The target is a bacterial nucleotidyltransferase domain-containing protein.

Target sequence: MAEKRTSIKKIAQTYVAALKKSHIHVLKAYLFGSYAQHRFSENSDIDIAIVSNDFSGNRFSDRRLIVPLRRSIDKRIDPLPYRPEDFNESDPLVSAILKTGIQIDQ

Starting minibinder: SIDDDAEELLRKLRKWFRWVEDFFRRLDKDGGNGDKYEEELEKFARQLEKEIREVERAKRRNRN

A model of the two together, with the target as the first chain:
């Protein structure tokens, strides 16, 4: 069963709100990957880039802070943390996110 | 566990690489040709390799 993109955007918005309640100061957030490009199935990850000064810049440890928060929302959520200085177009993944992603309002 | 979290991140890094690869191949197809996609993919592959090594190092430290 496929979900509408509007419903996925609401799931992502709920996740960002949960991050804020957990005291992560979200500067920017983007939905990207298969859901941003209409190439998803019912089991596709909901890829969300999160930009915050609260991240250390080590992706492993930063994910351990925020991945557990998806449990009460949607287990398909796959967060990708960035410090602001790392979220720039010199990074090919960031370039793809900025060109194809959907910014999540805060 | 730490091992489970590390394995998940490794899978996601590979997934994101394939997604970036697909994105740049579509740009190449639309824009004619160019070594642009090769350079961007090579840059991302180097980043990925560094991150994989860092995750594996973190696993070893936490086992000791």

None of these binders has been made or assayed, so every structure and outcome is a computed prediction.

Problem: Binder Glu8, in helix 1, forms salt bridges with target Arg63 and Arg70, while Glu40, in helix 2, grazes target Pro92. What do E8A and E40I do?

Solution: The ranking is about unchanged, and neither edit is kept. Ala8 has no stable contact, Ile40 rests on target Pro92, and binder Lys43 loses its hydrogen bond to the backbone of target Ser90. The new packing may offset the losses.

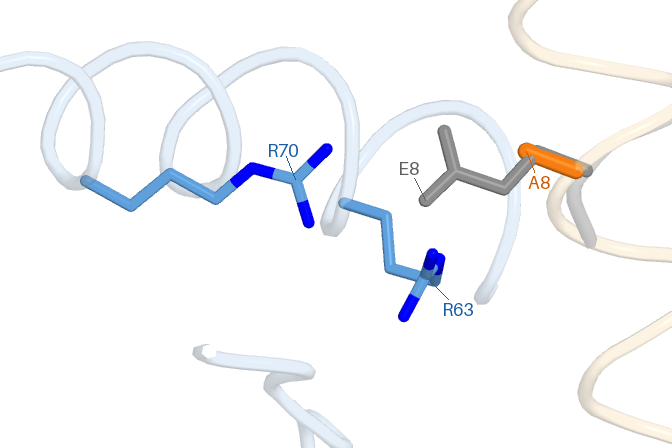
E8A beside target Arg63 and Arg70, with the old side chain gray, the new one orange and target residues blue. Each close-up shows one of several predicted models, with close polar atoms joined by dashes; some don't hold up in repeat predictions, and the text doesn't count them.

Problem: Binder Trp16, in helix 1, lies against target Phe32, Leu80 and Leu93 and hydrogen-bonds to Asp47. How does W16F fare?

Solution: It is discarded as a large predicted loss. The variant has no reliable binding pose, perhaps because phenylalanine offers no hydrogen bond to the acids bordering this hydrophobic patch.

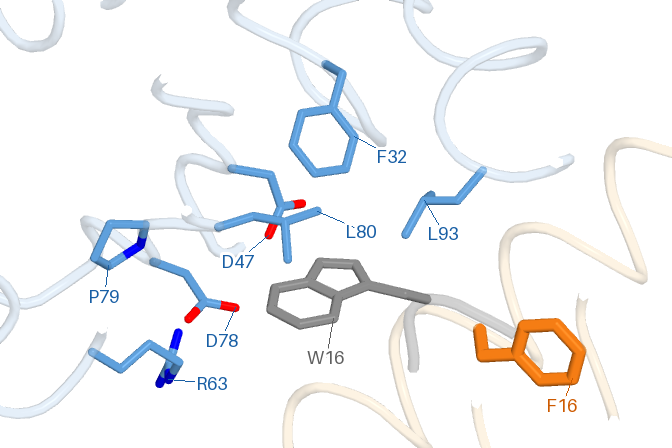
W16F overlaid on the earlier pose, near target Phe32, Asp47, Leu80 and Leu93.

Problem: Binder Lys15, in helix 1, pairs with target Asp45, Asp47 and Asp78, and Ala58, in helix 2, touches target Phe60. What follows from K15M and A58V?

Solution: The variant ranks far worse and is dropped. Its placement is uncertain. Removing the positive charge from three aspartates is the likely cause, though Val58 could contribute.

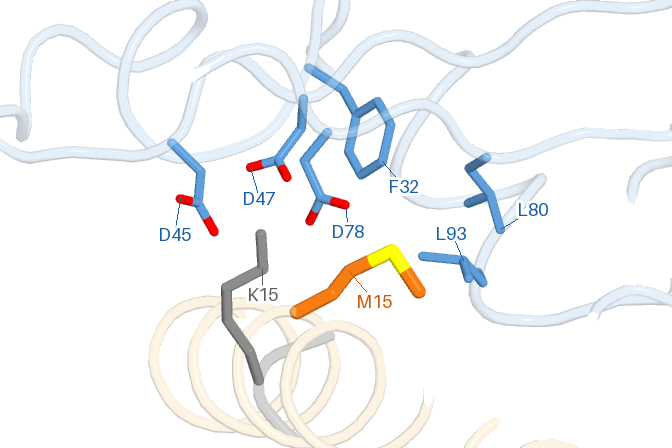
K15M overlaid on the earlier pose, near target Asp45, Asp47 and Asp78.

Problem: What if E8L alone replaces the binder glutamate that bridges target Arg63 and Arg70?

Solution: A large predicted loss rules it out. No dependable pose emerges. Alanine was tolerated alongside E40I, so the trouble may be a bulkier nonpolar group among charges, more than the missing salt bridges.

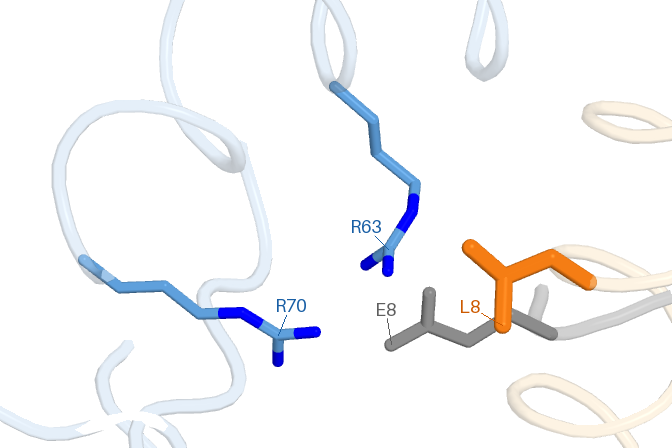
E8L beside target Arg63 and Arg70.

Problem: Binder Lys12 pairs with target Asp45 and leans on Asp78, between the binder's salt-bridging Glu8 and Lys15. How do E8A, K12P and K15R perform together?

Solution: They rank far worse and are set aside. The binder cannot be placed with confidence. Proline probably disrupts helix 1, but its effect is not isolated.

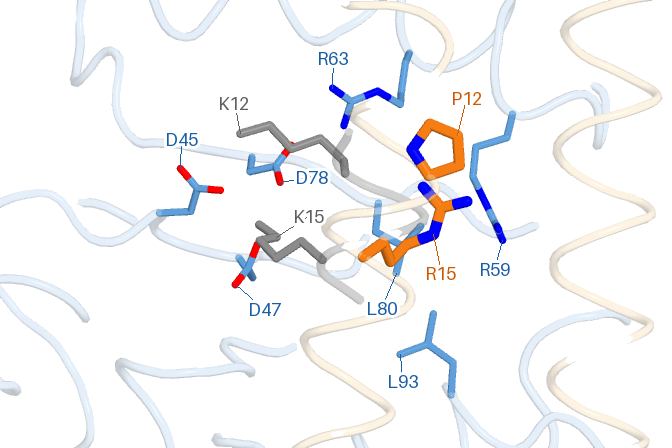
K15R and K12P overlaid on the earlier pose, near target Asp45, Asp47 and Asp78.

Problem: Binder Leu9, in helix 1, sits against target Arg59, Phe60 and Arg63. What does L9F bring?

Solution: A predicted gain makes this the best design so far. Phe9 meets the same three residues, and its broad ring may cover them better. Binder Ile2 now reaches target Arg64, and binder Val55 replaces Ala58 against target Phe60.

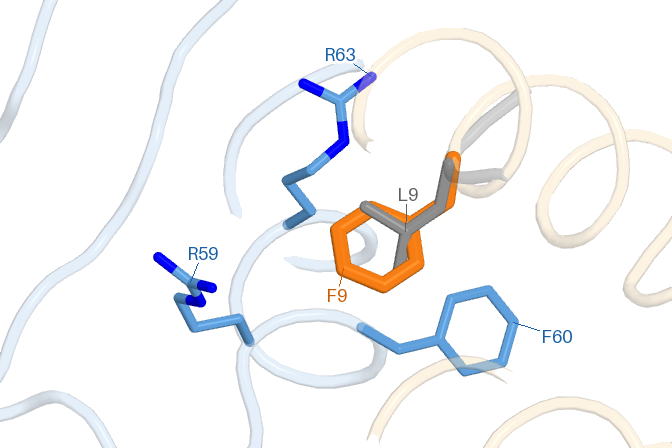
L9F among target Arg59, Phe60 and Arg63.

Problem: With Phe9 in place, how does K12F fare, replacing the binder lysine that contacts target Asp45 and Asp78?

Solution: It ranks worse, so Lys12 stays. Phe12 touches target Arg63, Asp78 and Leu80, but the Asp45 salt bridge disappears, as do hydrogen bonds from binder Trp16 and Lys43. Packing seems a poor substitute for these polar contacts.

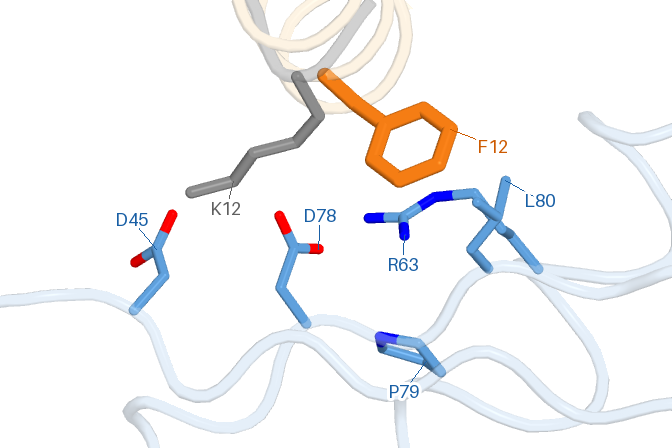
K12F near target Asp45, Arg63, Asp78 and Leu80.

Problem: Binder Lys15 bridges three target aspartates, while Glu40 only brushes target Ser90 and Pro92. What comes of K15L and E40D?

Solution: The predicted loss is large, and both are dropped. No convincing pose is found, probably more because leucine leaves the aspartates without their partner than because a peripheral acid is shorter.

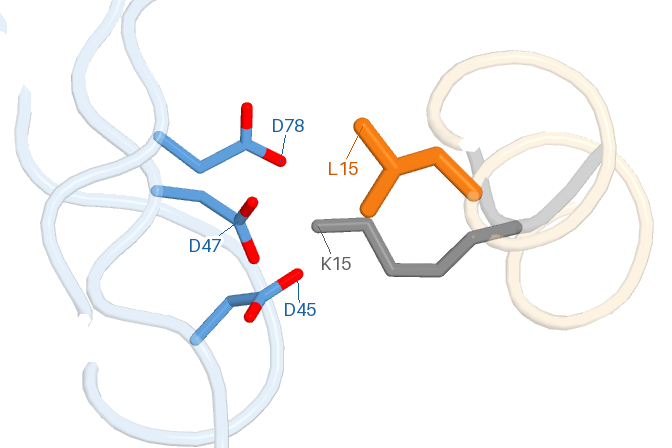
K15L overlaid on the earlier pose, near target Asp45, Asp47 and Asp78.

Problem: In helix 1, binder Leu13 skims target Arg59, and Lys15 faces the target's aspartate cluster. How do L13F and K15E rank?

Solution: They rank far worse and are not kept. The binding mode is unresolved. Repulsion between Glu15 and the aspartates is plausible, while Phe13's share is unknown.

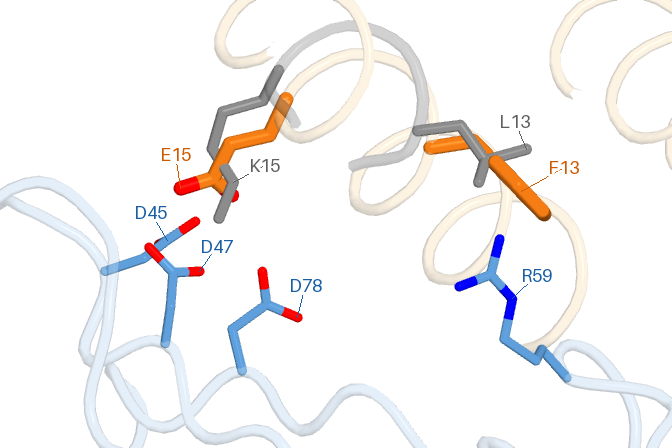
K15E and L13F overlaid on the earlier pose, near target Asp45, Asp47, Arg59 and Asp78.

Problem: Binder Asp5 touches target Phe60 and pairs with Arg64. Binder Phe23 covers target Ala96, Lys99 and Thr100, and Phe44 covers target Pro92 and Leu93. What do D5V, F23M and F44L do?

Solution: They bring a predicted loss and are discarded. Val5 keeps the packing without the salt bridge, Met23 misses target Lys99, and Leu44 misses target Leu93. Binder Glu8 also stops pairing with target Arg63. Several small costs may add up.

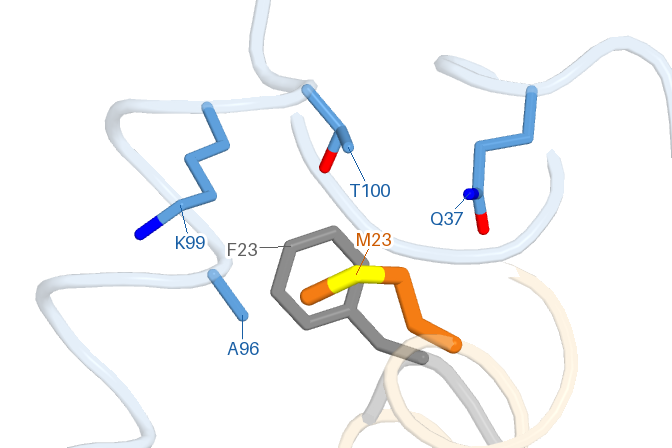
F23M near target Ala96, Lys99 and Thr100.

Problem: Binder Phe23 lies on target Ala96, Lys99 and Thr100, whereas Glu54 and Ala58, in binder helix 2, have no lasting contact. How do F23L, E54Y and A58I fare?

Solution: The variant ranks better and becomes the best design so far. Tyr54 hydrogen-bonds to target Asn58 and joins Ile58 against target Phe60. Leu23 keeps target Ala96 and Thr100, binder Leu27 takes over target Lys99, and binder Asp22 pairs with target Arg39. Fuller burial of Phe60 may help, but no edit is tested alone.

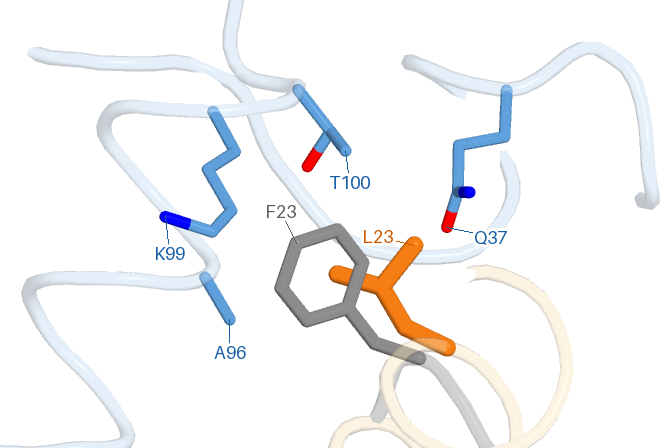
F23L near target Ala96, Lys99 and Thr100.

Problem: Binder Trp19 nestles among target Phe32, Gly33, Leu93, Ala96 and Ile97 and hydrogen-bonds to Gln37, one turn from the binder's aspartate-bridging Lys15. What results from K15N and W19N?

Solution: The pair is rejected as a large predicted loss. There is no trustworthy pose. Asparagine supplies neither the charge nor the broad ring, and either absence could be responsible.

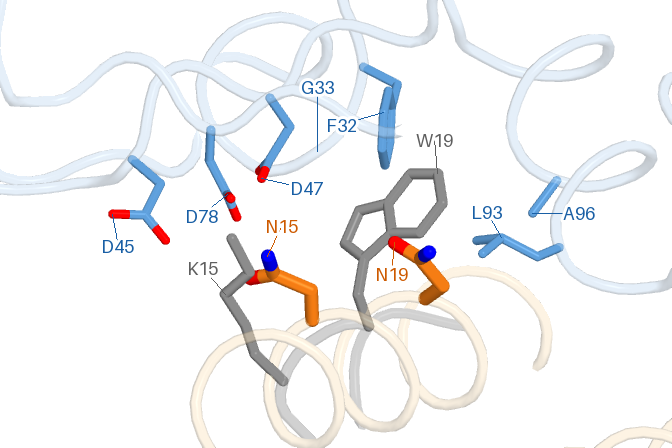
W19N and K15N overlaid on the earlier pose, near target Phe32, Asp47 and Leu93.

Problem: Binder Trp16 contacts target Phe32, Leu80, Leu93 and Asp47, while binder Glu39, in helix 2, has no steady target partner. What do W16Y and E39R do?

Solution: They give a predicted gain, and both join the best design so far. Tyr16 keeps the hydrophobic contacts and hydrogen-bonds to target Asp78 instead of Asp47. Given phenylalanine's result, a donor on the ring appears to matter. Binder Arg39 makes no stable contact but could contribute through charge.

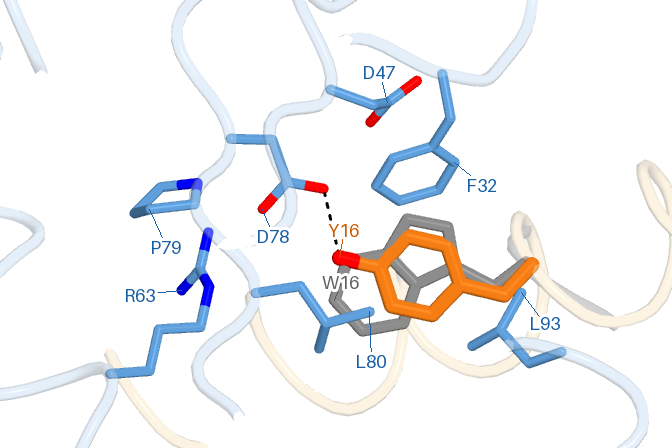
W16Y near target Phe32, Asp47, Asp78, Leu80 and Leu93.

Problem: Binder Leu13 grazes target Arg59, Tyr16 hydrogen-bonds to target Asp78, and Arg26 lies against the like-charged target Arg39. How do L13Y, Y16W and R26V rank?

Solution: This variant ranks far worse and is dropped. Tyr13 rests on target Arg59, Trp16 bonds to target Asp47 again, and Val26 loses contact. Undoing Tyr16 may cost something, but the contacts do not explain so large a fall.

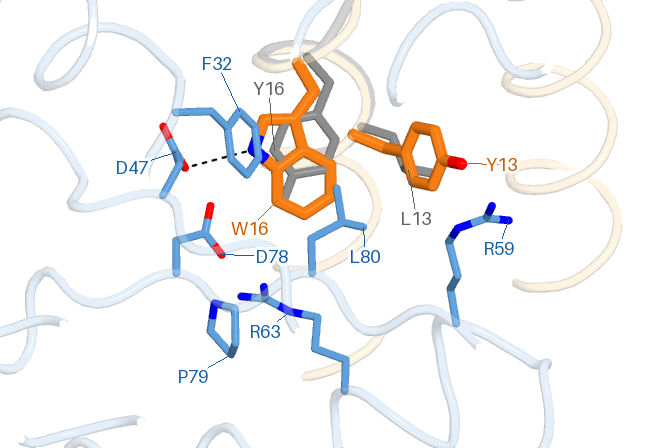
Y16W and L13Y near target Asp47, Arg59 and Asp78.

Problem: Binder Glu8 reaches both target Arg63 and Arg70. What happens when E8D shortens it?

Solution: The ranking hardly moves, and Glu8 stays. Asp8 pairs only with target Arg63, suggesting that the Arg70 bridge is dispensable.

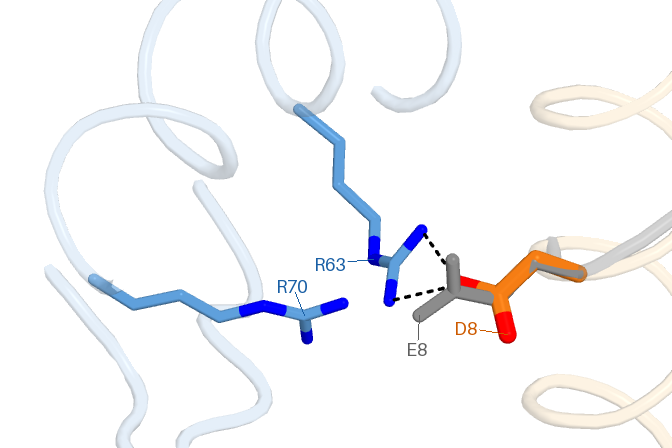
E8D beside target Arg63 and Arg70.

Problem: Binder Asp30, late in helix 1, has no persistent target contact. What does D30S do?

Solution: The variant ranks about level and is not adopted. Ser30 is also off the interface, which probably explains the result.

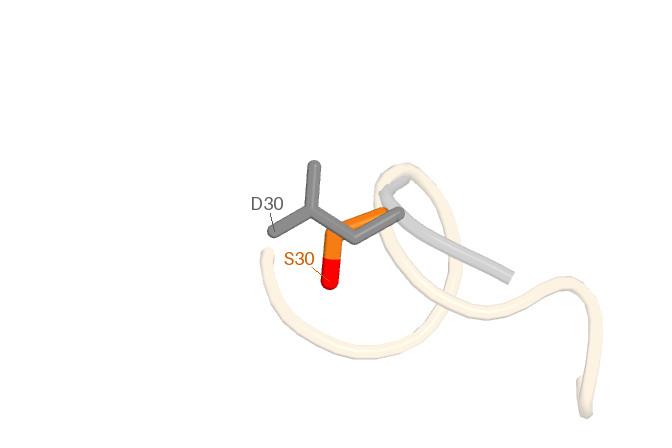
D30S, with no target residue close enough to draw.

The overall best design carries L9F, W16Y, F23L, E39R, E54Y and A58I, and ranks far better than the start, with a confidently predicted interface.

Final sequence: SIDDDAEEFLRKLRKYFRWVEDLFRRLDKDGGNGDKYERELEKFARQLEKEIRYVERIKRRNRN

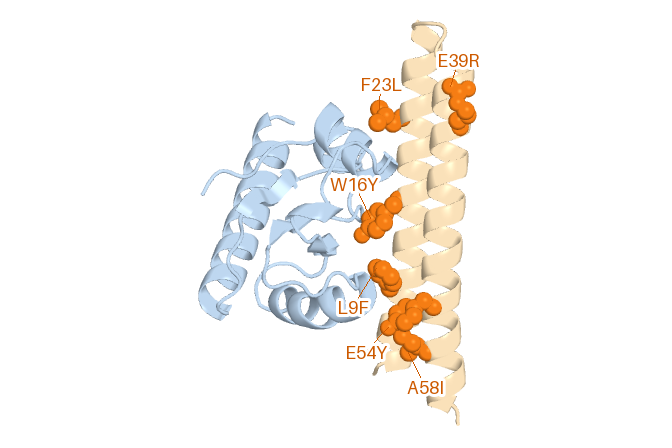
The final complex, with the target pale blue, the binder pale orange and side chains that differ from the start as orange spheres.

The predictions favor a binder whose first helix matches both charge and shape. Binder Lys12 and Lys15 serve the target's aspartate cluster, while acids at positions 5 and 8 face target arginines. Position 16 suits an aromatic that donates a hydrogen bond, and binder Trp19 fills the neighboring hydrophobic patch, with Leu23 and Phe44 nearby. Around target Phe60, the favored side chains are large and aromatic or aliphatic: binder Phe9 and, on less direct evidence, Tyr54 and Ile58.

The predictions argue against phenylalanine at 12 or 16, leucine at 8 and, probably, proline within helix 1. They also favor leaving Lys15 alone: every variant replacing it ranks far worse, although each carries other edits too.